User: The target is a blue (type 1) copper domain-containing protein from Bacteroidota: MNVLRISLAAVSISLLLASCNNSGTTTNTETQAILPKSDTIIISEMKYTPDNITINKGDTLVFINNDIVSHDVTEENKAWTSSELKVGDAWKTVPEKSANYYCSIHVVMKGAFTVK

The starting design is a 63-residue minibinder: NEILFQKGKKKFLKMAKKNPPSKISRFLLALIDIIENQPLSEKEAEDLYQIFIKTFKKYEAQQ

A model of the two together, with the target as the first chain:
Amino acid sequence: MNVLRISLAAVSISLLLASCNNSGTTTNTETQAILPKSDTIIISEMKYTPDNITINKGDTLVFINNDIVSHDVTEENKAWTSSELKVGDAWKTVPEKSANYYCSIHVVMKGAFTVK
Amino acid sequence: NEILFQKGKKKFLKMAKKNPPSKISRFLLALIDIIENQPLSEKEAEDLYQIFIKTFKKYEAQQ
């Protein structure tokens, strides 16, 4: 059966995915000096956005209160807190381990970050 | 102050239909969504009612 010029009707199974066997061009490995990165979490509309993020050890997280009331970022067992972030304030942290956090002023607001 | 929240919500929604969205109107909509759709303790609900009422007064003054 099969002719070569099988057009796209070809046997479907050999989808063109094969064509994407461009194996991960990225990354490889390692050690190319991994530069620390900074990721931003916006606080607005009574939410953290994103409310779940994965970062590498050494990365900085920046929380910006772009809401119209004060908030904070407090670890779920209160091991640390940003303290009050007034409207327009920003807070930076360089986490060493994963955490779940919440706003201690508005406890319905929750978020998490994972450190790889 | 649930009664004041309900009165303010009704008035806010009517005003919001006539006006373009703003940062404060989106915040008030987010508060309504939380108050109505998330489980809240009595204290949490009362705190959010007070925030809504105060913020809606600011919204009204802008109009």

Where do they meet?

Reply: At target loops carrying E45 and M46, N66 to V69, and H106 to V108. The binder's helix 2 supplies most contacts, with helix 3 alongside. All structures here are computed, and each mutation's effect is inferred from a predicted interface rather than measured. Every trial mutates the template, meaning the best binder so far.

User: What happens with K23N and I34M?

Reply: Predicted affinity decreases sharply. In helix 2, K23 hydrogen-bonds to target N66, including its backbone, while I34 rests against target M46 and V108. Asparagine may lack lysine's reach, but the variant cannot be placed reliably, and the two effects are not separated.

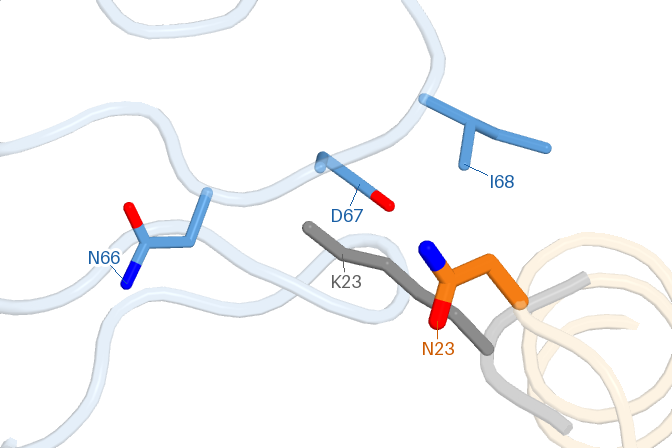
K23N beside target N66, D67 and I68, with the old side chain gray, the new one orange and target residues blue. Each close-up shows one of several predicted models, with close polar atoms joined by dashes; a bond that most other predictions lack is treated as absent in the text.

User: And I24V, R26A, F27W and E44D?

Reply: The set is predicted to be strongly deleterious, leaving no dependable binding arrangement. Alanine cannot keep R26's salt bridge to target E45, and tryptophan may crowd F27's place against target M46, D67, I68 and V69. I24 and E44, which touch target I68 and V107 respectively, both get shorter.

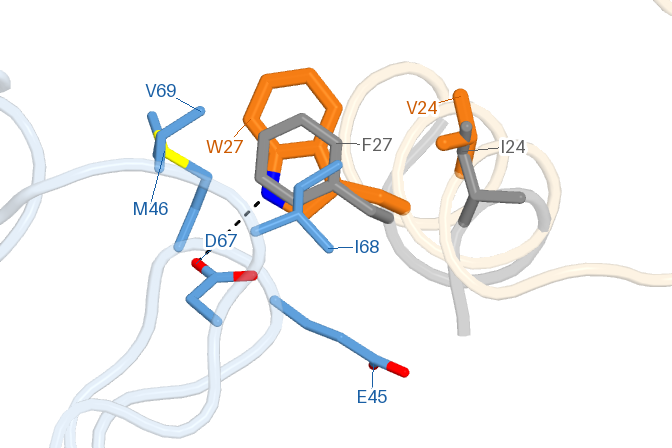
F27W and I24V with target E45, M46 and D67 to V69.

User: What about I34M alone?

Reply: It is predicted to bind more weakly. Methionine still meets target M46 and V108, so the contacts don't explain the loss, though the stiffer, branched isoleucine may fit better. The drop is smaller than with K23N included, which suggests that K23N does harm too.

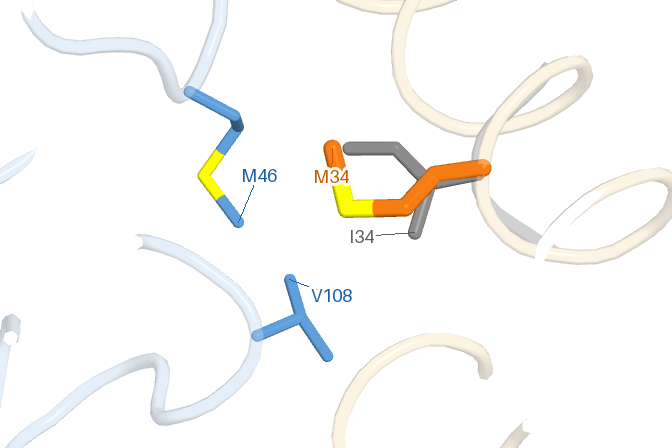
I34M near target M46 and V108.

User: How do K23R, F27N, L31V and L48F fare?

Reply: Predicted affinity falls steeply, and the binder's position becomes uncertain. F27N puts a small polar group against a largely nonpolar patch, a plausible cause. However, K23R also alters the hydrogen-bond donor to target N66, L31V shortens a contact with target M46, and L48F adds bulk at that methionine's edge.

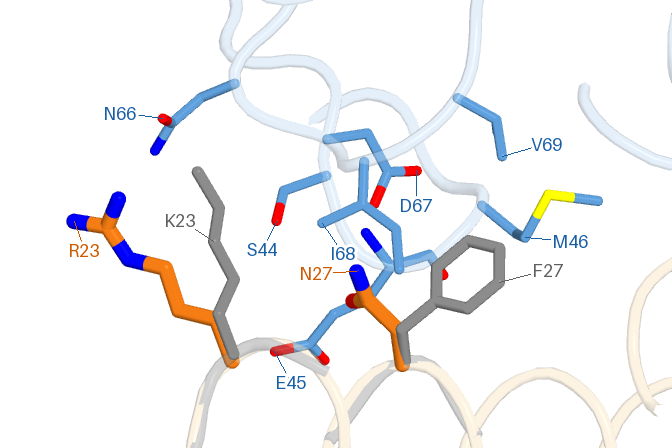
F27N and K23R overlaid on the template's pose, with target S44 to M46 and N66 to V69.

User: What do F27L and E44K do?

Reply: They are predicted to be highly deleterious. Leucine stays hydrophobic but lacks the broad ring that spans target M46 and D67 to V69, and E44K reverses a charge beside target V107. Either could explain why no convincing complex emerges.

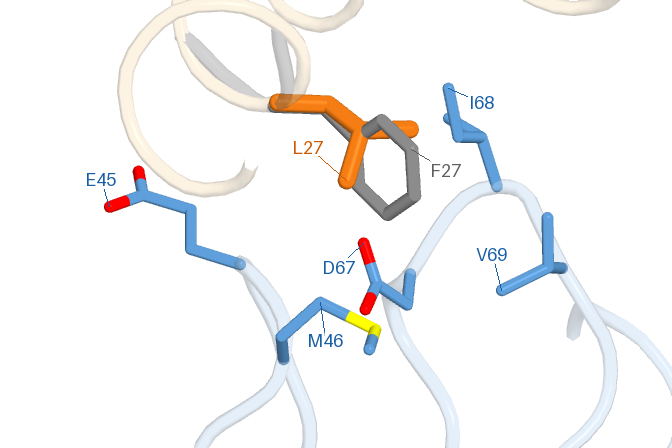
F27L superimposed on the template's pose, with target E45, M46 and D67 to V69.

User: And L4I with I51E?

Reply: This pair is predicted to be beneficial and enters the template. In helix 3, I51 only grazes target H106, whereas E51 hydrogen-bonds to it, and binder L48 now meets target V108. A carboxylate suits a histidine partner. Position 4 in helix 1 has no lasting target contact either way, so I51E is the likelier contributor.

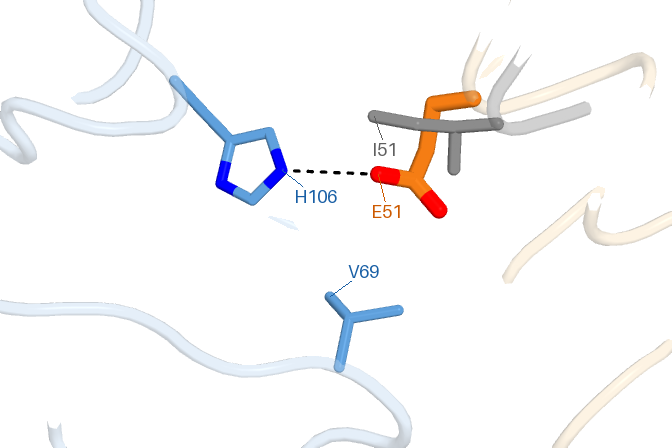
I51E beside target V69 and H106.

User: What about A30I, L31I, E44H and T55F?

Reply: The variant is predicted to bind far more weakly, with no reliable placement. A30 lies against target E45, where isoleucine may not fit, and L31I reshapes the contact with target M46. The other mutations put rings where E44 meets target V107 and T55 brushes target I68. No single cause can be picked out.

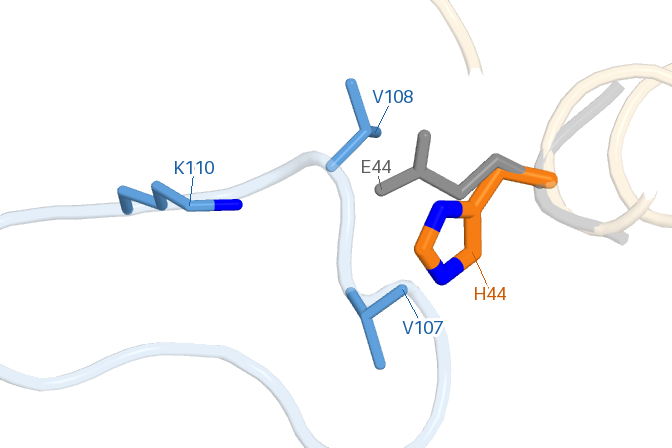
E44H laid onto the template's pose, with target V107, V108 and K110.

User: How about L31F, L40K, L48Q and E51P?

Reply: Predicted affinity decreases greatly. Proline cannot keep E51's hydrogen bond to target H106 and may kink helix 3. L48Q and the loop mutation L40K bring polar groups toward target V108, while L31F adds bulk against target M46. The new contacts cannot be trusted.

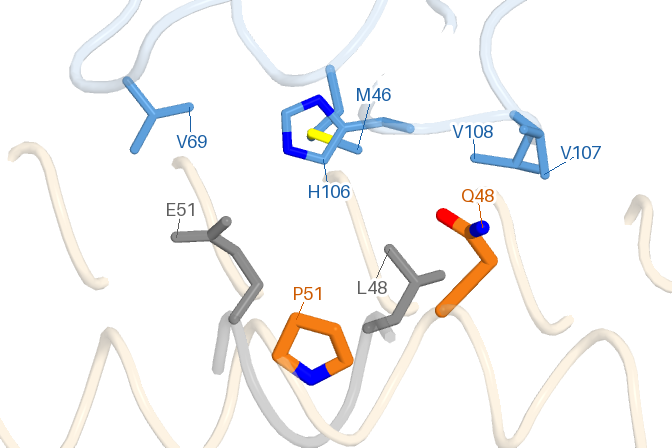
L48Q and E51P with target M46, V69 and H106 to V108.

User: What does E51R do alone?

Reply: It is predicted to be severely deleterious, and the binder no longer settles on the target. The glutamate that hydrogen-bonds to target H106 becomes a longer, positive side chain that cannot accept such a bond. This position appears sensitive to charge, size or both.

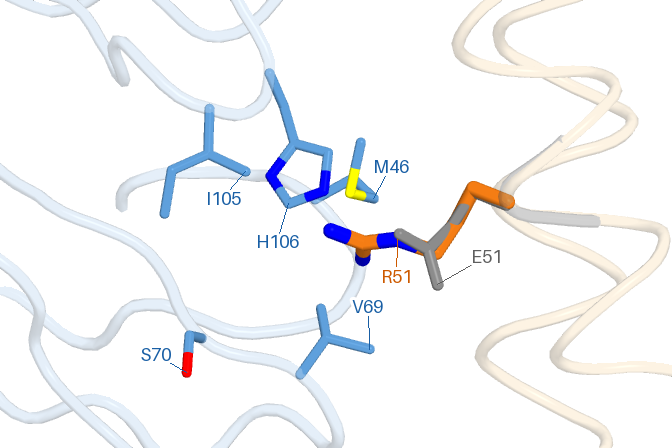
E51R overlaid on the template's pose, with target M46, V69, S70, I105 and H106.

User: And K23M, L31Y, L40Y and E51I?

Reply: Binding is predicted to be much weaker, with the arrangement unresolved. K23M and E51I remove the groups that hydrogen-bond to target N66 and H106 respectively, and the tyrosines add bulk near target M46 and V108. Losing both polar links is a reasonable, though unisolated, explanation.

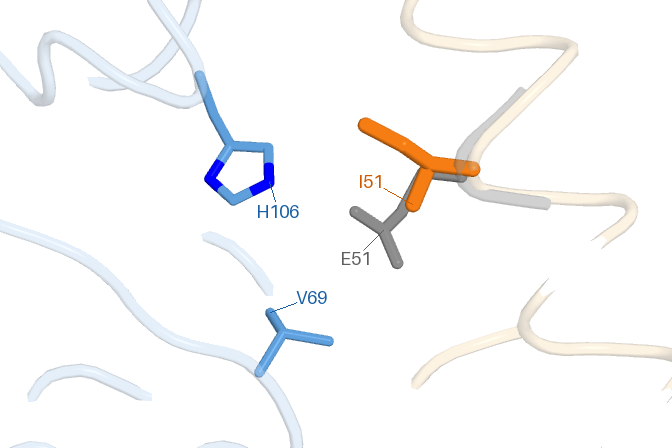
E51I superimposed on the template's pose, near target V69 and H106.

User: What happens with K23G and L40Y?

Reply: Predicted affinity decreases. Glycine loses the hydrogen bonds to target N66 and only skims target I68, while Y40 gives up leucine's faint contact with target V108. The binder still docks, so K23 seems helpful without being indispensable.

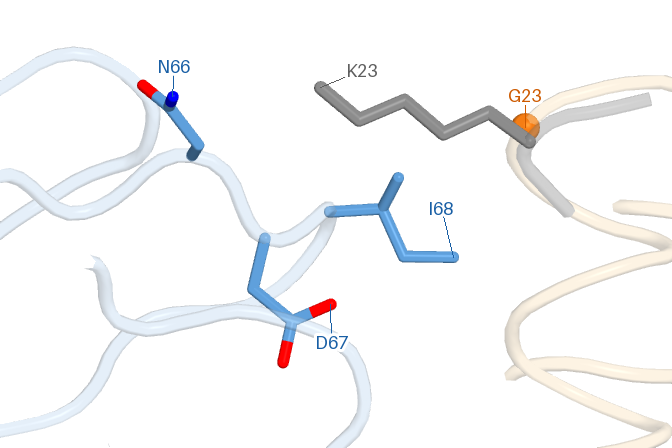
K23G with target N66, D67 and I68.

User: What about P20K, I24L, P39E and T55Y?

Reply: Predicted affinity increases, and all four are carried forward. T55 hardly reaches target I68, but Y55 lies against both I68 and V69, and L24 keeps isoleucine's contact with I68. Loop positions 20 and 39 make no sustained target contact. A ring covering nonpolar side chains could explain the gain, although T55Y is not isolated.

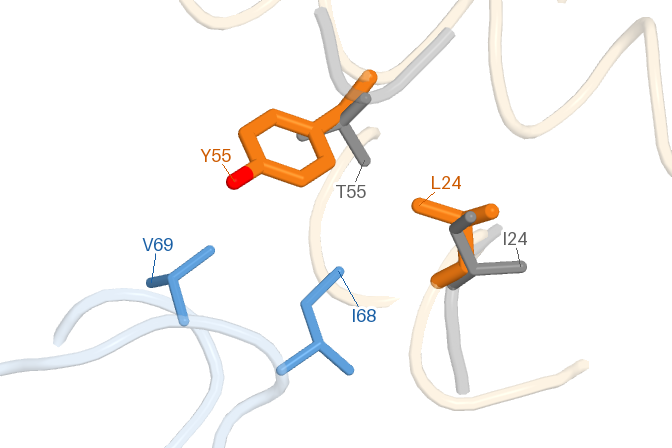
T55Y and I24L beside target I68 and V69.

User: And D33K?

Reply: It is predicted to be strongly deleterious. D33 in helix 2 has no stable target contact, yet the variant cannot be positioned with confidence, so the contacts offer no explanation. Reversing the charge might disturb the binder's own electrostatics.

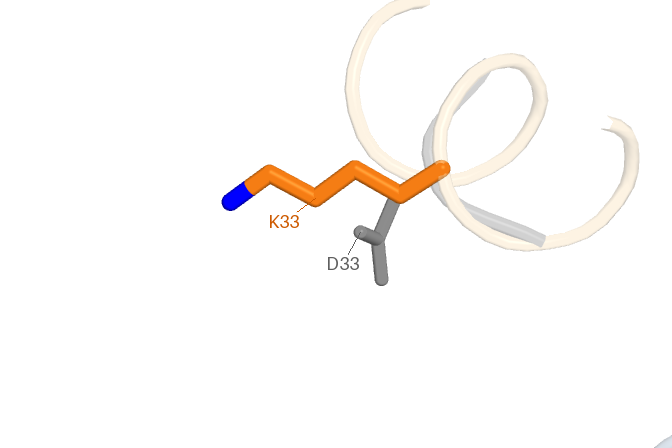
D33K, with no target residue close enough to draw.

User: How do E2Q, L29Q, I35L and E44M fare?

Reply: The design is predicted to bind more tightly and becomes the template. E44, by now against target V108, gives way to a methionine against target V107, plausibly a better partner for valine. Binder A30 gains contact with target M46, while binder L48 loses its hold on target V108. The other mutated positions make no lasting target contact, but may still contribute.

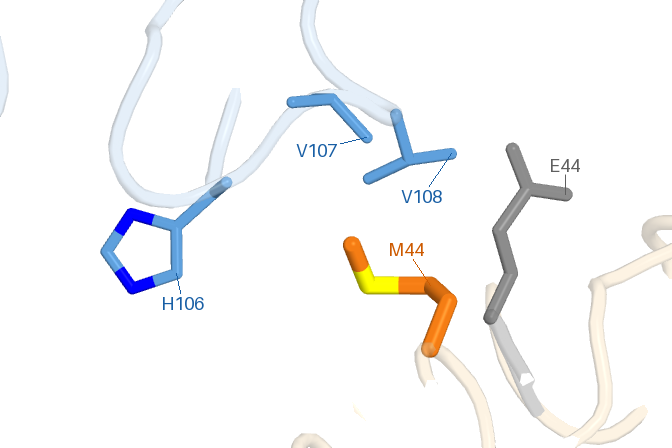
E44M near target H106, V107 and V108.

User: What do I4L, L24I, E51I and Y55T do?

Reply: These reversions are predicted to be highly deleterious. The binder shifts: I24 and T55 lose touch with the target, and I51 brushes target D67 and I68 instead of bonding to H106. Position 4 stays out of contact. Binder A30 also leaves target M46, and binder I34 leaves target V108, suggesting that the replaced residues collectively hold the orientation.

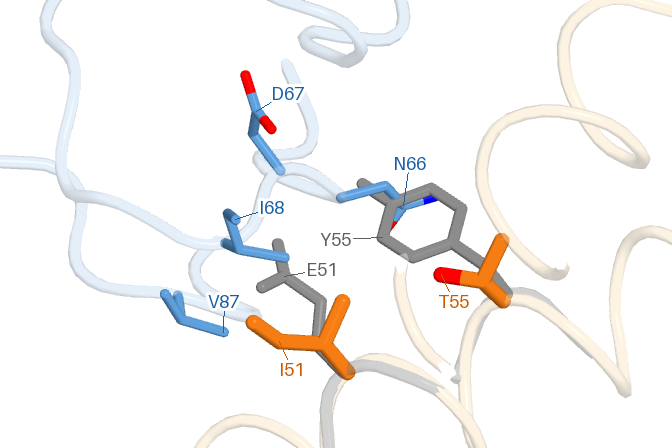
E51I and Y55T, with the old binder laid onto the new pose, near target N66, D67, I68 and V87.

User: And M44I?

Reply: It is predicted to be beneficial, so the template takes it. Both side chains touch target V107, and the contacts alone don't explain the gain. The compact, less flexible isoleucine may sit more snugly against valine.

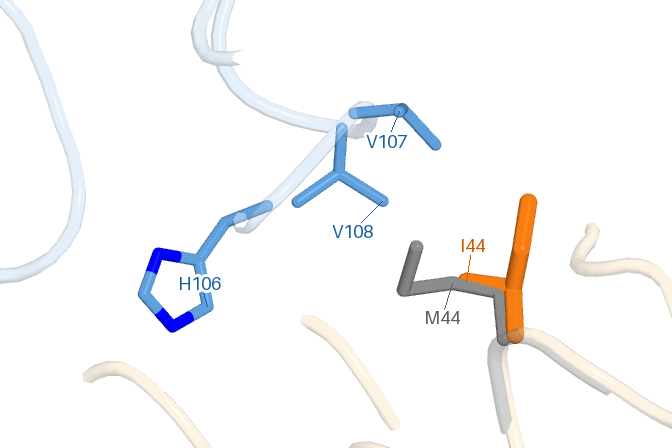
M44I beside target H106, V107 and V108.

User: What about F27M and A30V?

Reply: A large decrease in affinity is predicted, with no trustworthy complex. Methionine removes the flat ring against target M46 and D67 to V69. Valine adds branching where alanine fits close to target E45 and M46, and it favors helices less. Either or both may be responsible.

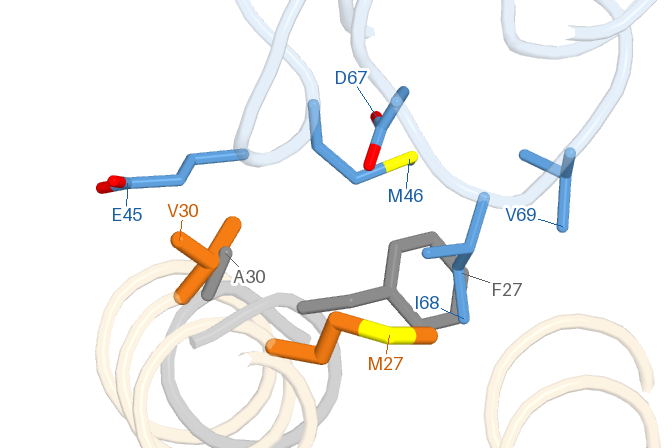
F27M and A30V overlaid on the template's pose, with target E45, M46 and D67 to V69.

User: How about R26P with L31V?

Reply: The pair is predicted to bind much more weakly, and its placement is unclear. Proline removes the arginine lying against target E45 and may distort helix 2, while valine has less reach than leucine toward target M46.

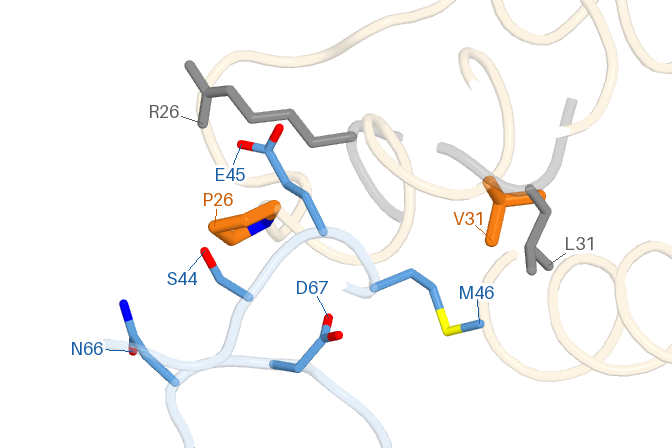
R26P and L31V laid onto the template's pose, with target S44 to M46, N66 and D67.

User: And A30S, I34D, I44V and E51N?

Reply: Predicted affinity drops sharply, leaving no credible docking. I34D puts a charge against nonpolar target M46 and V108, probably at a cost. A30S adds polarity by target E45 and M46, I44V trims the contact with target V107, and E51N shortens and neutralizes the partner of target H106. Their shares are unknown.

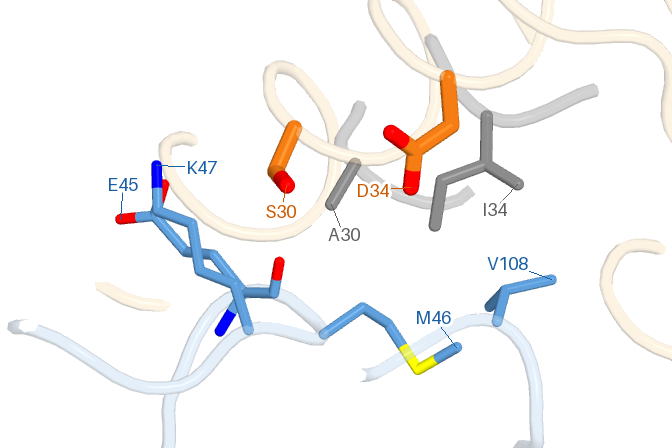
I34D and A30S superimposed on the template's pose, with target E45, M46, K47 and V108.

User: Which design is best overall?

Reply: The template from the M44I trial, which has a confidently modelled interface and is predicted to bind far more tightly than the start: NQIIFQKGKKKFLKMAKKNKPSKLSRFLQALIDILENQELSEKIAEDLYQEFIKYFKKYEAQQ

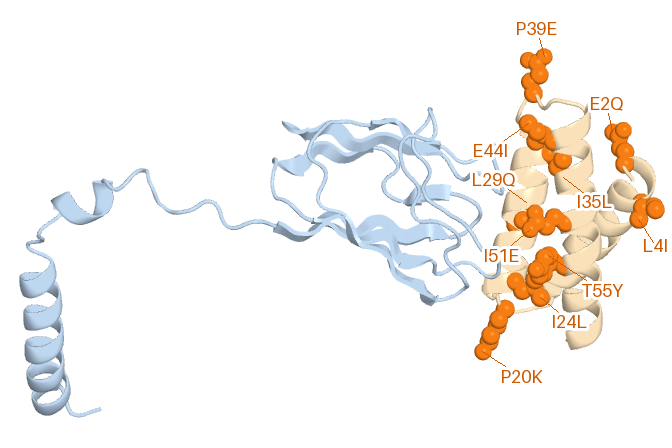
The whole final complex, with the target pale blue, the binder pale orange and side chains that differ from the start as orange spheres.

User: What does this target want from a binder?

Reply: The predictions favor a hydrophobic face with polar partners at its edges. On binder helix 2, F27 spans target M46 and D67 to V69, L24 meets target I68, L31 meets target M46, and I34 bridges target M46 and V108, where it does better than methionine. Small A30 fits beside target E45 and M46. On helix 3, the favored residues are a branched, nonpolar I44 for target V107 and an aromatic Y55 for target I68 and V69.

Among the binder's polar residues, the predictions favor K23 donating a hydrogen bond to target N66, R26 beside acidic target E45, and E51 bonding to target H106.

They argue most directly against arginine at binder position 51 and lysine at 33. Replacing F27 or L31, enlarging A30, charging position 34 and putting proline in these helices also look unfavorable, though that evidence comes only from combined mutations.